Mutating a nanobody against a bacterial cupin protein

The target is a bacterial (S)-ureidoglycine aminohydrolase cupin domain-containing protein.

Target sequence: MGAGLMEASRAGRPAELPSMPLPEEEILEGVPDARCLFTAESADEGASAGFWSCDVGRYEFYFGYDEFVYLVEGELTVTEGERTFEMRPGDTAHFPQGCTTIWHVTKKMTKYFVARAPYDEE

Starting nanobody, numbered sequentially along the chain: QVQLQESGGGLVQAGDSLRLSCTTSGSRLRVYEAGWFRQAPGEEREFGASINFWGRARYADSVKGRFTISRDNAKNTVYLQMNSLKAEDTAVYYCAAEVVLIGSTEDGEVYWGQGTQVTVSS

A model of the two together, with the target as the first chain:
Amino acid sequence: MGAGLMEASRAGRPAELPSMPLPEEEILEGVPDARCLFTAESADEGASAGFWSCDVGRYEFYFGYDEFVYLVEGELTVTEGERTFEMRPGDTAHFPQGCTTIWHVTKKMTKYFVARAPYDEE
Amino acid sequence: QVQLQESGGGLVQAGDSLRLSCTTSGSRLRVYEAGWFRQAPGEEREFGASINFWGRARYADSVKGRFTISRDNAKNTVYLQMNSLKAEDTAVYYCAAEVVLIGSTEDGEVYWGQGTQVTVSS
Repeated sequence: MGAGLMEASRAGRPAELPSMPLPEEEILEGVPDARCLFTAESADEGASAGFWSCDVGRYEFYFGYDEFVYLVEGELTVTEGERTFEMRPGDTAHFPQGCTTIWHVTKKMTKYFVARAPYDEE
Repeated sequence: QVQLQESGGGLVQAGDSLRLSCTTSGSRLRVYEAGWFRQAPGEEREFGASINFWGRARYADSVKGRFTISRDNAKNTVYLQMNSLKAEDTAVYYCAAEVVLIGSTEDGEVYWGQGTQVTVSS
């Protein structure tokens, strides 16, 4: 049992993250090379944290969980319905569960994220 | 060591429902994408449905509207709810999951279950 033990990485963010290809039907422009590294999970395993990166391109992205984001590098816009906002390094964002978005990455990006599973009442 | 355990198959009549489950066991892992493939006698294994970490589902045309895939990341379990079953759905159903270890920079590996038989009589 590892409860109460912290985990940390002295490597910082890795130069290249593990591959996590986007389905072709969700790619709207370019050949975005999506990658993801999970770095931690909460004790109840309901939240996951990690880095996600993607090359230049445009793609559709659905959030089945709440996701909190800090943009580490890159430049991009995110569109939800008729709303579009820009992200640059240092910006934060929150994507509510159920959010369907269109991402337009104009400079290879990396985000740190925390994704939280829906709360189950019991 | 990573193992996939399928359950829920069986013999039913046309029009019936079945629910398949696939649990990925192992310590400190996450499933990037998981899904179900099926293979009828004398045919090649074909895609049925898949779901990614964020809950985005995809379906083969032959099952769209009748099958629903879902997942519970805290339990590392993927479900396939199969409604309005037809004789043509008779097959061995295989679970597949792309699994990564938390903290690992290695690409994910795909694991397959041993398959569960679904037989639909007319």

Every structure and binding outcome here comes from computation rather than experiment.

1. Due to R30K/F53P/R58P, the predicted interaction is severely undermined. In the starting binder, R30 and R58 form salt bridges with target E41 and E25, while F53 rests against target F38, Y65 and A115. The mutant cannot be placed reliably, perhaps because the prolines remove an aromatic ring and distort CDR2. The starting design remains the parent sequence.

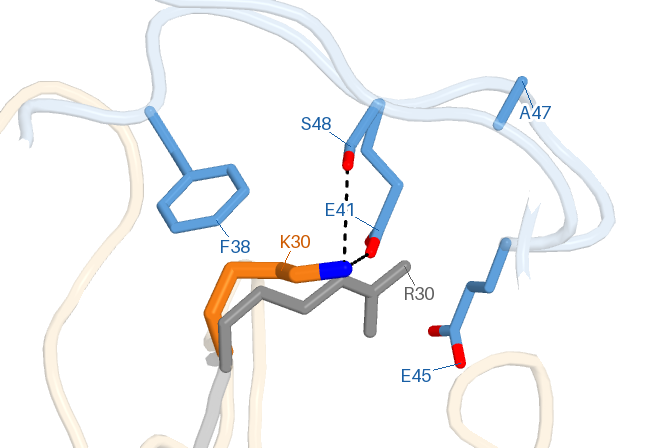
R30K is shown near target F38, E41 and S48, with the old side chain gray, the new one orange and target residues blue. Only one of the repeated predictions is pictured each time, with dashes for its possible hydrogen bonds; a bond that most other predictions lack is treated as absent in the text.

2. The I102W/D107E mutations sharply compromise predicted affinity. In the parent's CDR3, I102 lies along target F38 to E41, and D107 hydrogen-bonds to the backbone of target S19. No dependable complex emerges. Tryptophan may be too bulky here, although its effect cannot be separated from that of D107E.

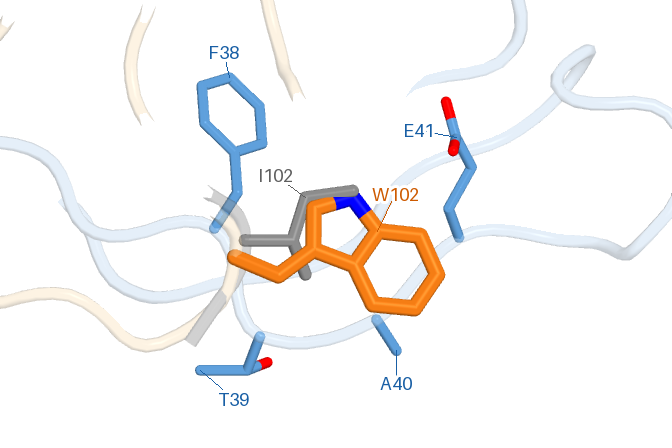
I102W is shown beside target F38, T39, A40 and E41.

3. If you make R30Y/Y32Q/F53G, modelled binding drops steeply, leaving no trustworthy structure. In the parent, each of these residues touches target F38, and Y32 also meets target M20 and C36. Stripping rings from this hydrophobic patch while removing the charge that pairs with target E41 is a plausible cause.

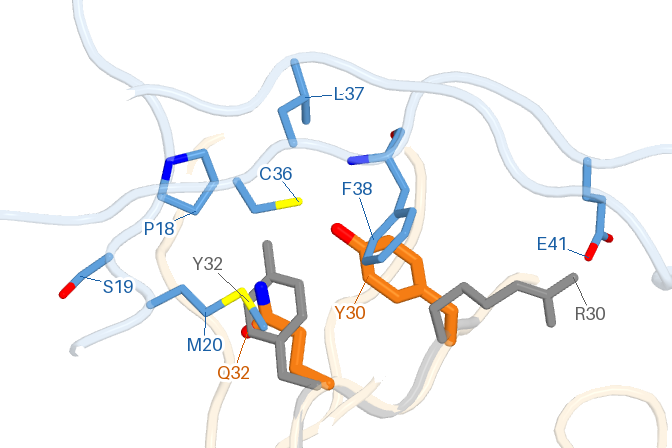
R30Y/Y32Q is overlaid on the parent's pose near target M20, C36, F38 and E41.

4. The binder bearing R30K/R56S is predicted to outperform the parent sequence. In CDR1, K30 preserves arginine's contacts with target F38, E41 and S48, giving up a hydrogen bond to the target's E45 backbone. In CDR2, S56 replaces salt bridges to target E26 and E60 with a hydrogen bond to E26. These contacts do not readily explain the gain. Both mutations are carried forward.

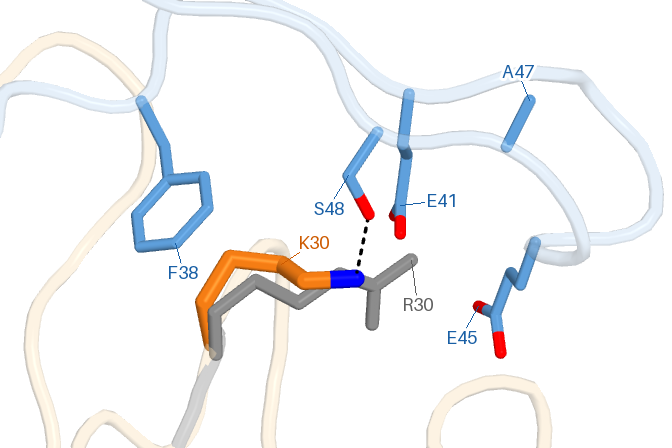
R30K is shown among target F38, E41, E45 and S48.

5. For F53V/G103F, the computed call is much weaker binding, with no reliable placement. The parent's F53 contacts target F38, S48 and A115, and its G103 forms a backbone-to-backbone hydrogen bond with F38. Valine may underfill the first site, while phenylalanine may obstruct the close approach that glycine allows.

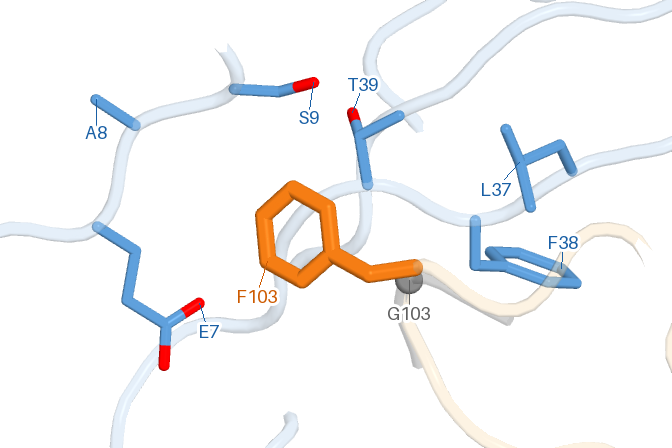
G103F is shown near target E7, L37, F38 and T39.

6. Due to K30G/T105R, the modelled interaction is badly undermined, and its geometry is uncertain. Glycine cannot supply the salt bridge from binder K30 to target E41. Binder T105 only grazes target P14, P18 and L37, a nonpolar setting that probably offers arginine little in compensation.

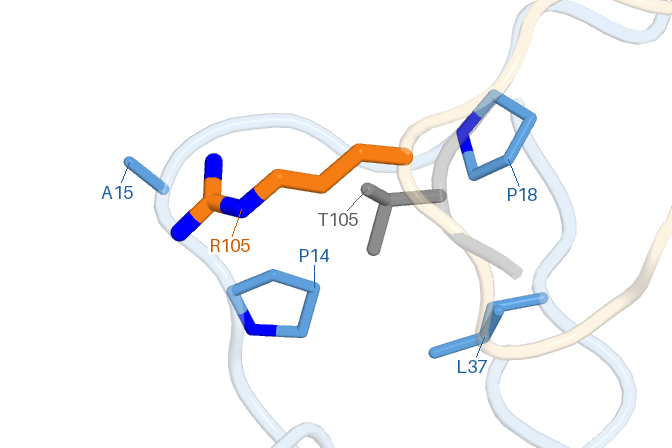
T105R is overlaid on the parent's pose beside target P14, P18 and L37.

7. The F53I/W54Y mutations greatly compromise expected affinity. Binder I53 touches target M20 and F38 but no longer reaches S48 or A115. Binder Y54 finds new hydrogen bonds to target M20 and W52, yet loses those that W54 made with target G64 and E67. The larger original side chains seem to fit this largely aromatic site better.

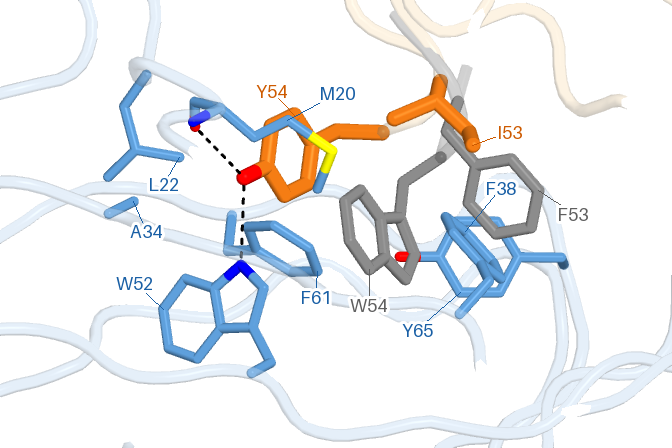
F53I/W54Y is shown among target M20, F38, W52 and F61.

8. If you make Y32P/N52L, predicted binding stays about the same. Binder P32 retains contact with target M20 but loses C36 and F38, while binder L52 settles against target P23, which asparagine only brushed. Either the tyrosine is dispensable or the leucine offsets its loss. Neither mutation is kept.

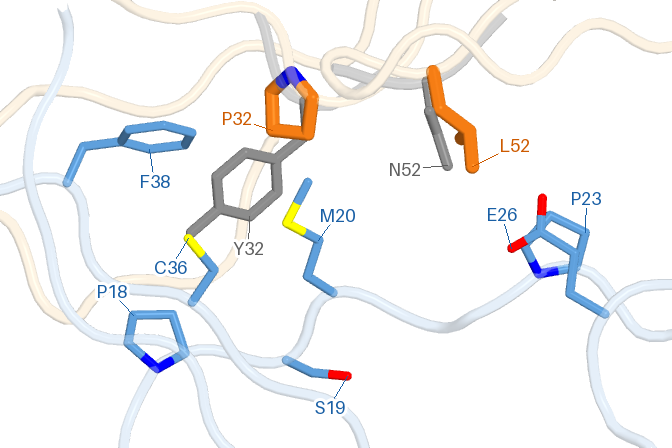
Y32P/N52L is shown with target M20, P23, C36 and F38.

9. The binder bearing I102H/T105W falls far below the parent sequence in the predictions and has no convincing bound arrangement. Histidine puts a polar ring where binder I102 meets target F38, T39 and E41, and tryptophan adds bulk at the rim near target P18. Either could disturb how CDR3 sits.

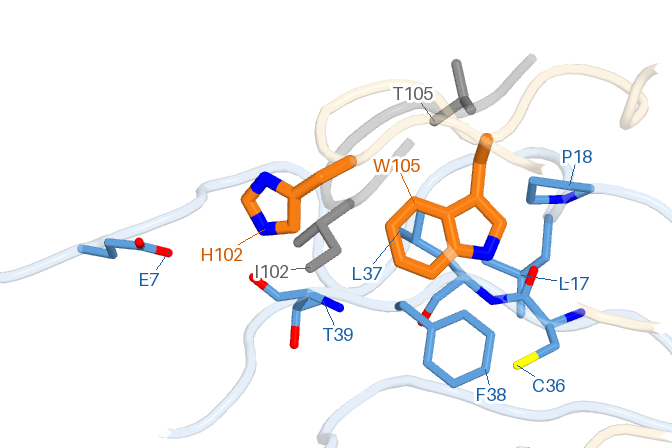
I102H/T105W is overlaid on the parent's pose near target P18, L37, F38 and T39.

10. For F53Y/S56L, computed binding is much weaker. Binder Y53 keeps target F38 but trades S48 and A115 for M20, and binder L56 cannot reproduce serine's hydrogen bond to target E26. The binder's W54 also loses target W52 and E67, suggesting that these mutations unsettle their neighbor in CDR2.

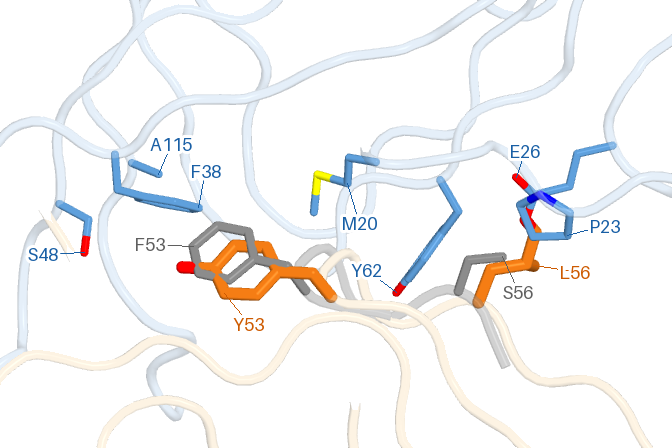
F53Y/S56L is shown with target M20, E26, F38, S48 and A115.

11. Due to S56H/R58S/I102F, the predicted interaction is strongly undermined. Binder H56 hydrogen-bonds to target E25 and E26, and binder F102 adds contact with target A40, while S58 reduces the salt bridge with target E25 to a hydrogen bond. The contacts do not explain so large a drop: touching more of the target guarantees nothing.

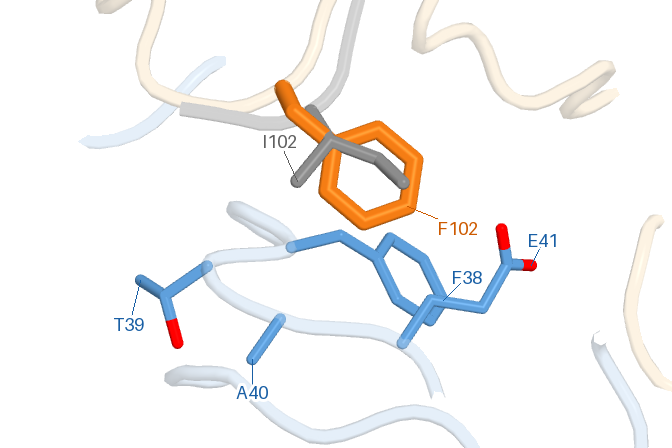
I102F is shown against target F38, T39, A40 and E41.

12. The Y32Q/F53Y/S56G mutations heavily compromise modelled affinity. Binder Q32 loses target C36 and F38, Y53 again misses target S48 and A115, and G56 scarcely reaches target E26. The salt bridge from binder R58 to target E25 also disappears. Since design 8 tolerates similar losses at position 32, the CDR2 mutations are the likelier cause.

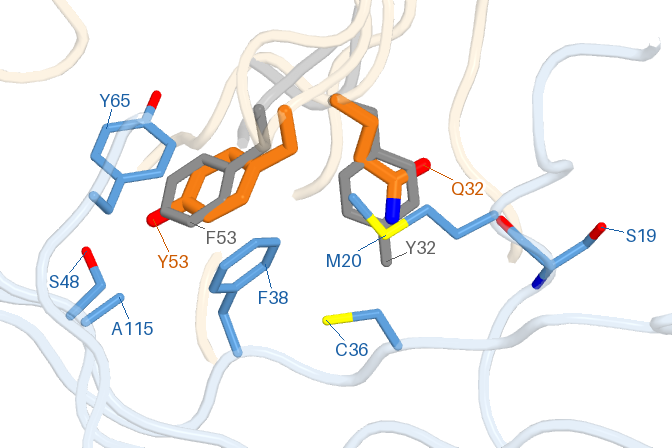
Y32Q/F53Y is shown among target M20, C36, F38 and Y65.

13. If you make K30R/F53Y/S56V, expected binding goes far down, and no credible complex forms. Arginine at binder position 30 already pairs with target E41 in the starting design. Suspicion therefore falls more on the added hydroxyl near target F38 and A115, or on valine's inability to hydrogen-bond to target E26 as serine does.

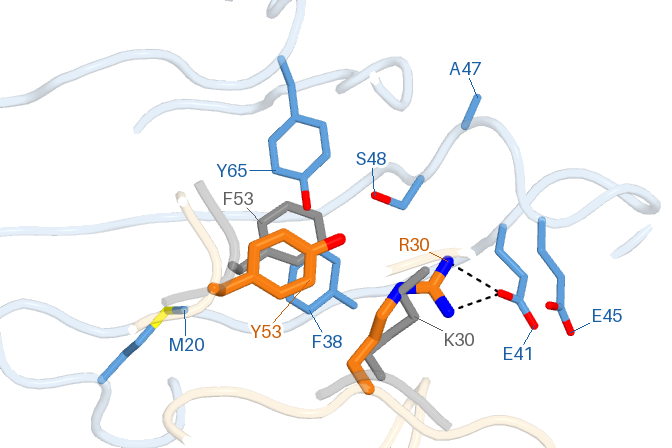
K30R/F53Y is shown near target F38, E41, S48 and Y65.

14. The binder bearing E33T/R58H/E98Y outperforms the parent sequence in the predictions. Binder H58 exchanges the salt bridge to target E25 for close contact with P23, E25 and E26, including a hydrogen bond to E26. In CDR3, Y98 hydrogen-bonds to the backbone of target S19, whereas glutamate had no steady partner. Binder position 33 makes no lasting contact before or after. Removing glutamates may also suit this acidic target, but no single mutation can take the credit. All three join the parent sequence.

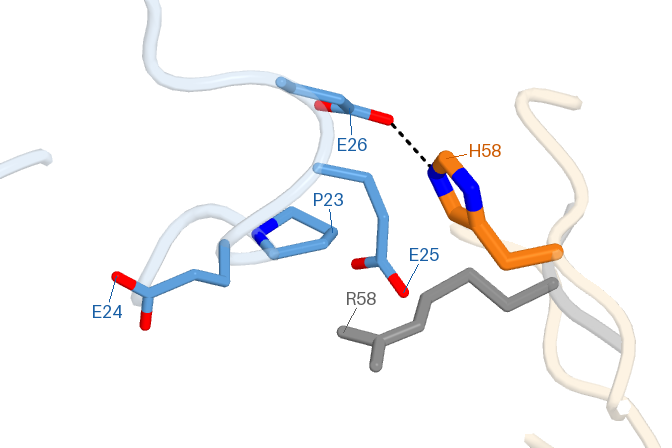
R58H is shown beside target P23, E24, E25 and E26.

15. For S56G/I102K/D107N, the prediction is much weaker binding. Binder K102 forms salt bridges with target E41 and E45 but abandons F38 and T39. Binder G56 loses its hydrogen bond to target E26, while N107 keeps the one to target S19. The whole nanobody shifts, parting its R28 from target E7 and its W54 from target F61. The new charge pairs apparently cannot repay these losses.

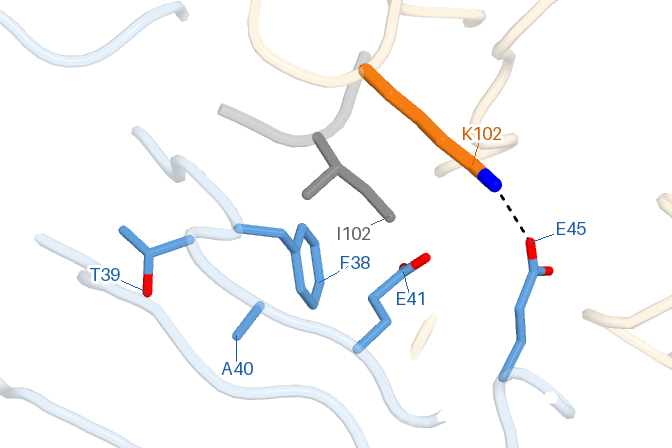
I102K is shown with target F38, T39, E41 and E45.

16. Due to I102F/D107M, the computed interaction is undermined, though less severely. Binder F102 keeps isoleucine's contacts and adds target A40, but binder V100 loses target F38. Methionine gives up the hydrogen bond from binder D107 to the target's S19 backbone. Either that loss or crowding by the ring could be responsible.

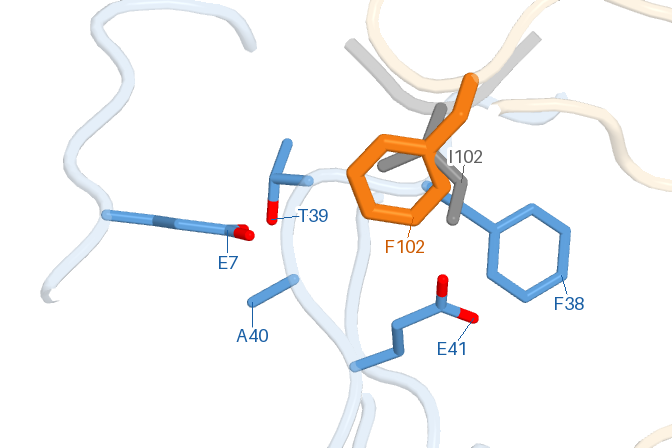
I102F is shown near target E7, F38, T39, A40 and E41.

17. The F53W/S104Y mutations boost predicted affinity. Binder W53 holds on to target F38, S48 and Y65 and also reaches A115, while Y104, like serine before it, only skims target P18 and L37. Binder V100 moves from target F38 to P18, and binder Y98 now leans on target S19. Better filling by the larger ring is a reasonable inference, although S104Y may contribute. Both are carried forward.

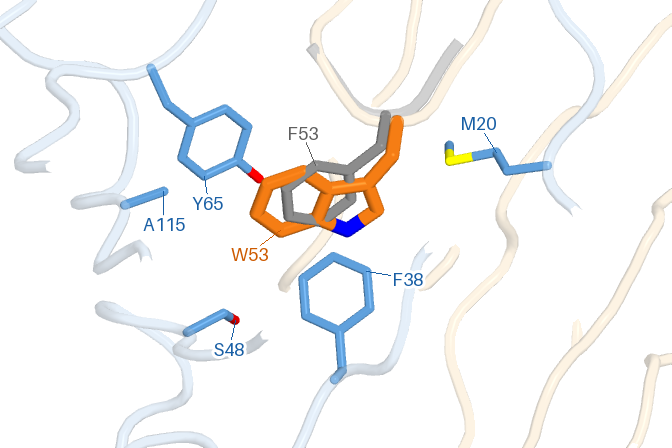
F53W is shown among target F38, S48, Y65 and A115.

18. If you make W53S/Y98P, modelled binding plunges, and the nanobody cannot be positioned with confidence. Serine cannot span target F38, Y65 and A115 as tryptophan does. Proline removes the tyrosine that engages target S19 and may also bend CDR3. The parent sequence stays.

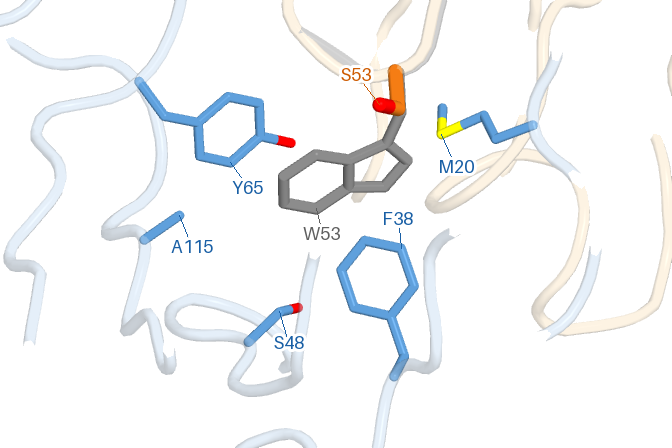
W53S is overlaid on the parent's pose near target F38, S48, Y65 and A115.

The best overall is design 17, which carries R30K/E33T/F53W/R56S/R58H/E98Y/S104Y. It is predicted to bind far better than the starting nanobody, and its interface is modelled with confidence.

Final sequence: QVQLQESGGGLVQAGDSLRLSCTTSGSRLKVYTAGWFRQAPGEEREFGASINWWGSAHYADSVKGRFTISRDNAKNTVYLQMNSLKAEDTAVYYCAAYVVLIGYTEDGEVYWGQGTQVTVSS

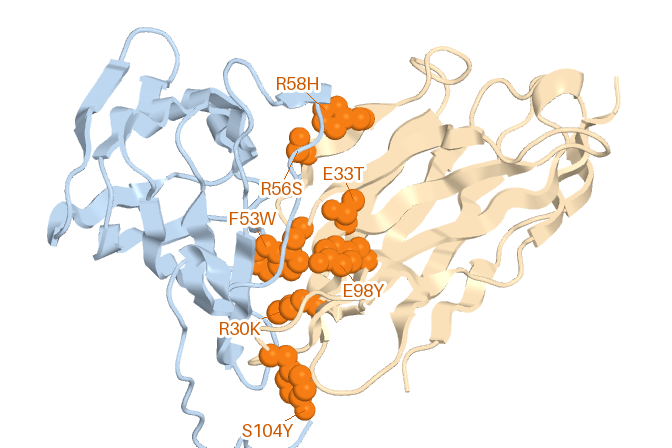
The final complex is shown with the target pale blue, the binder pale orange and side chains that differ from the start as orange spheres.

The predictions favor large aromatic side chains at binder positions 53 and 54. W53 covers target F38, S48, Y65 and A115, while W54 lies against target M20, W52, F61 and F113 and hydrogen-bonds to G64 and E67. In CDR3, they favor isoleucine at 102 and glycine at 103, both engaging target F38.

Around this core, the preferred binder places positive charges at R28 and K30, opposite target E7 and E41. Compact polar side chains, S56 and H58, hydrogen-bond to target E26, and binder Y98 and D107 do the same with the backbone of target S19.

The predictions argue against small or aliphatic residues and tyrosine at binder position 53, aromatic or charged residues at 102, bulk at 103 or 105, and loss of the charge at 30 or the hydrogen bond at 56. Because every design combines mutations, these are trends across designs rather than isolated effects.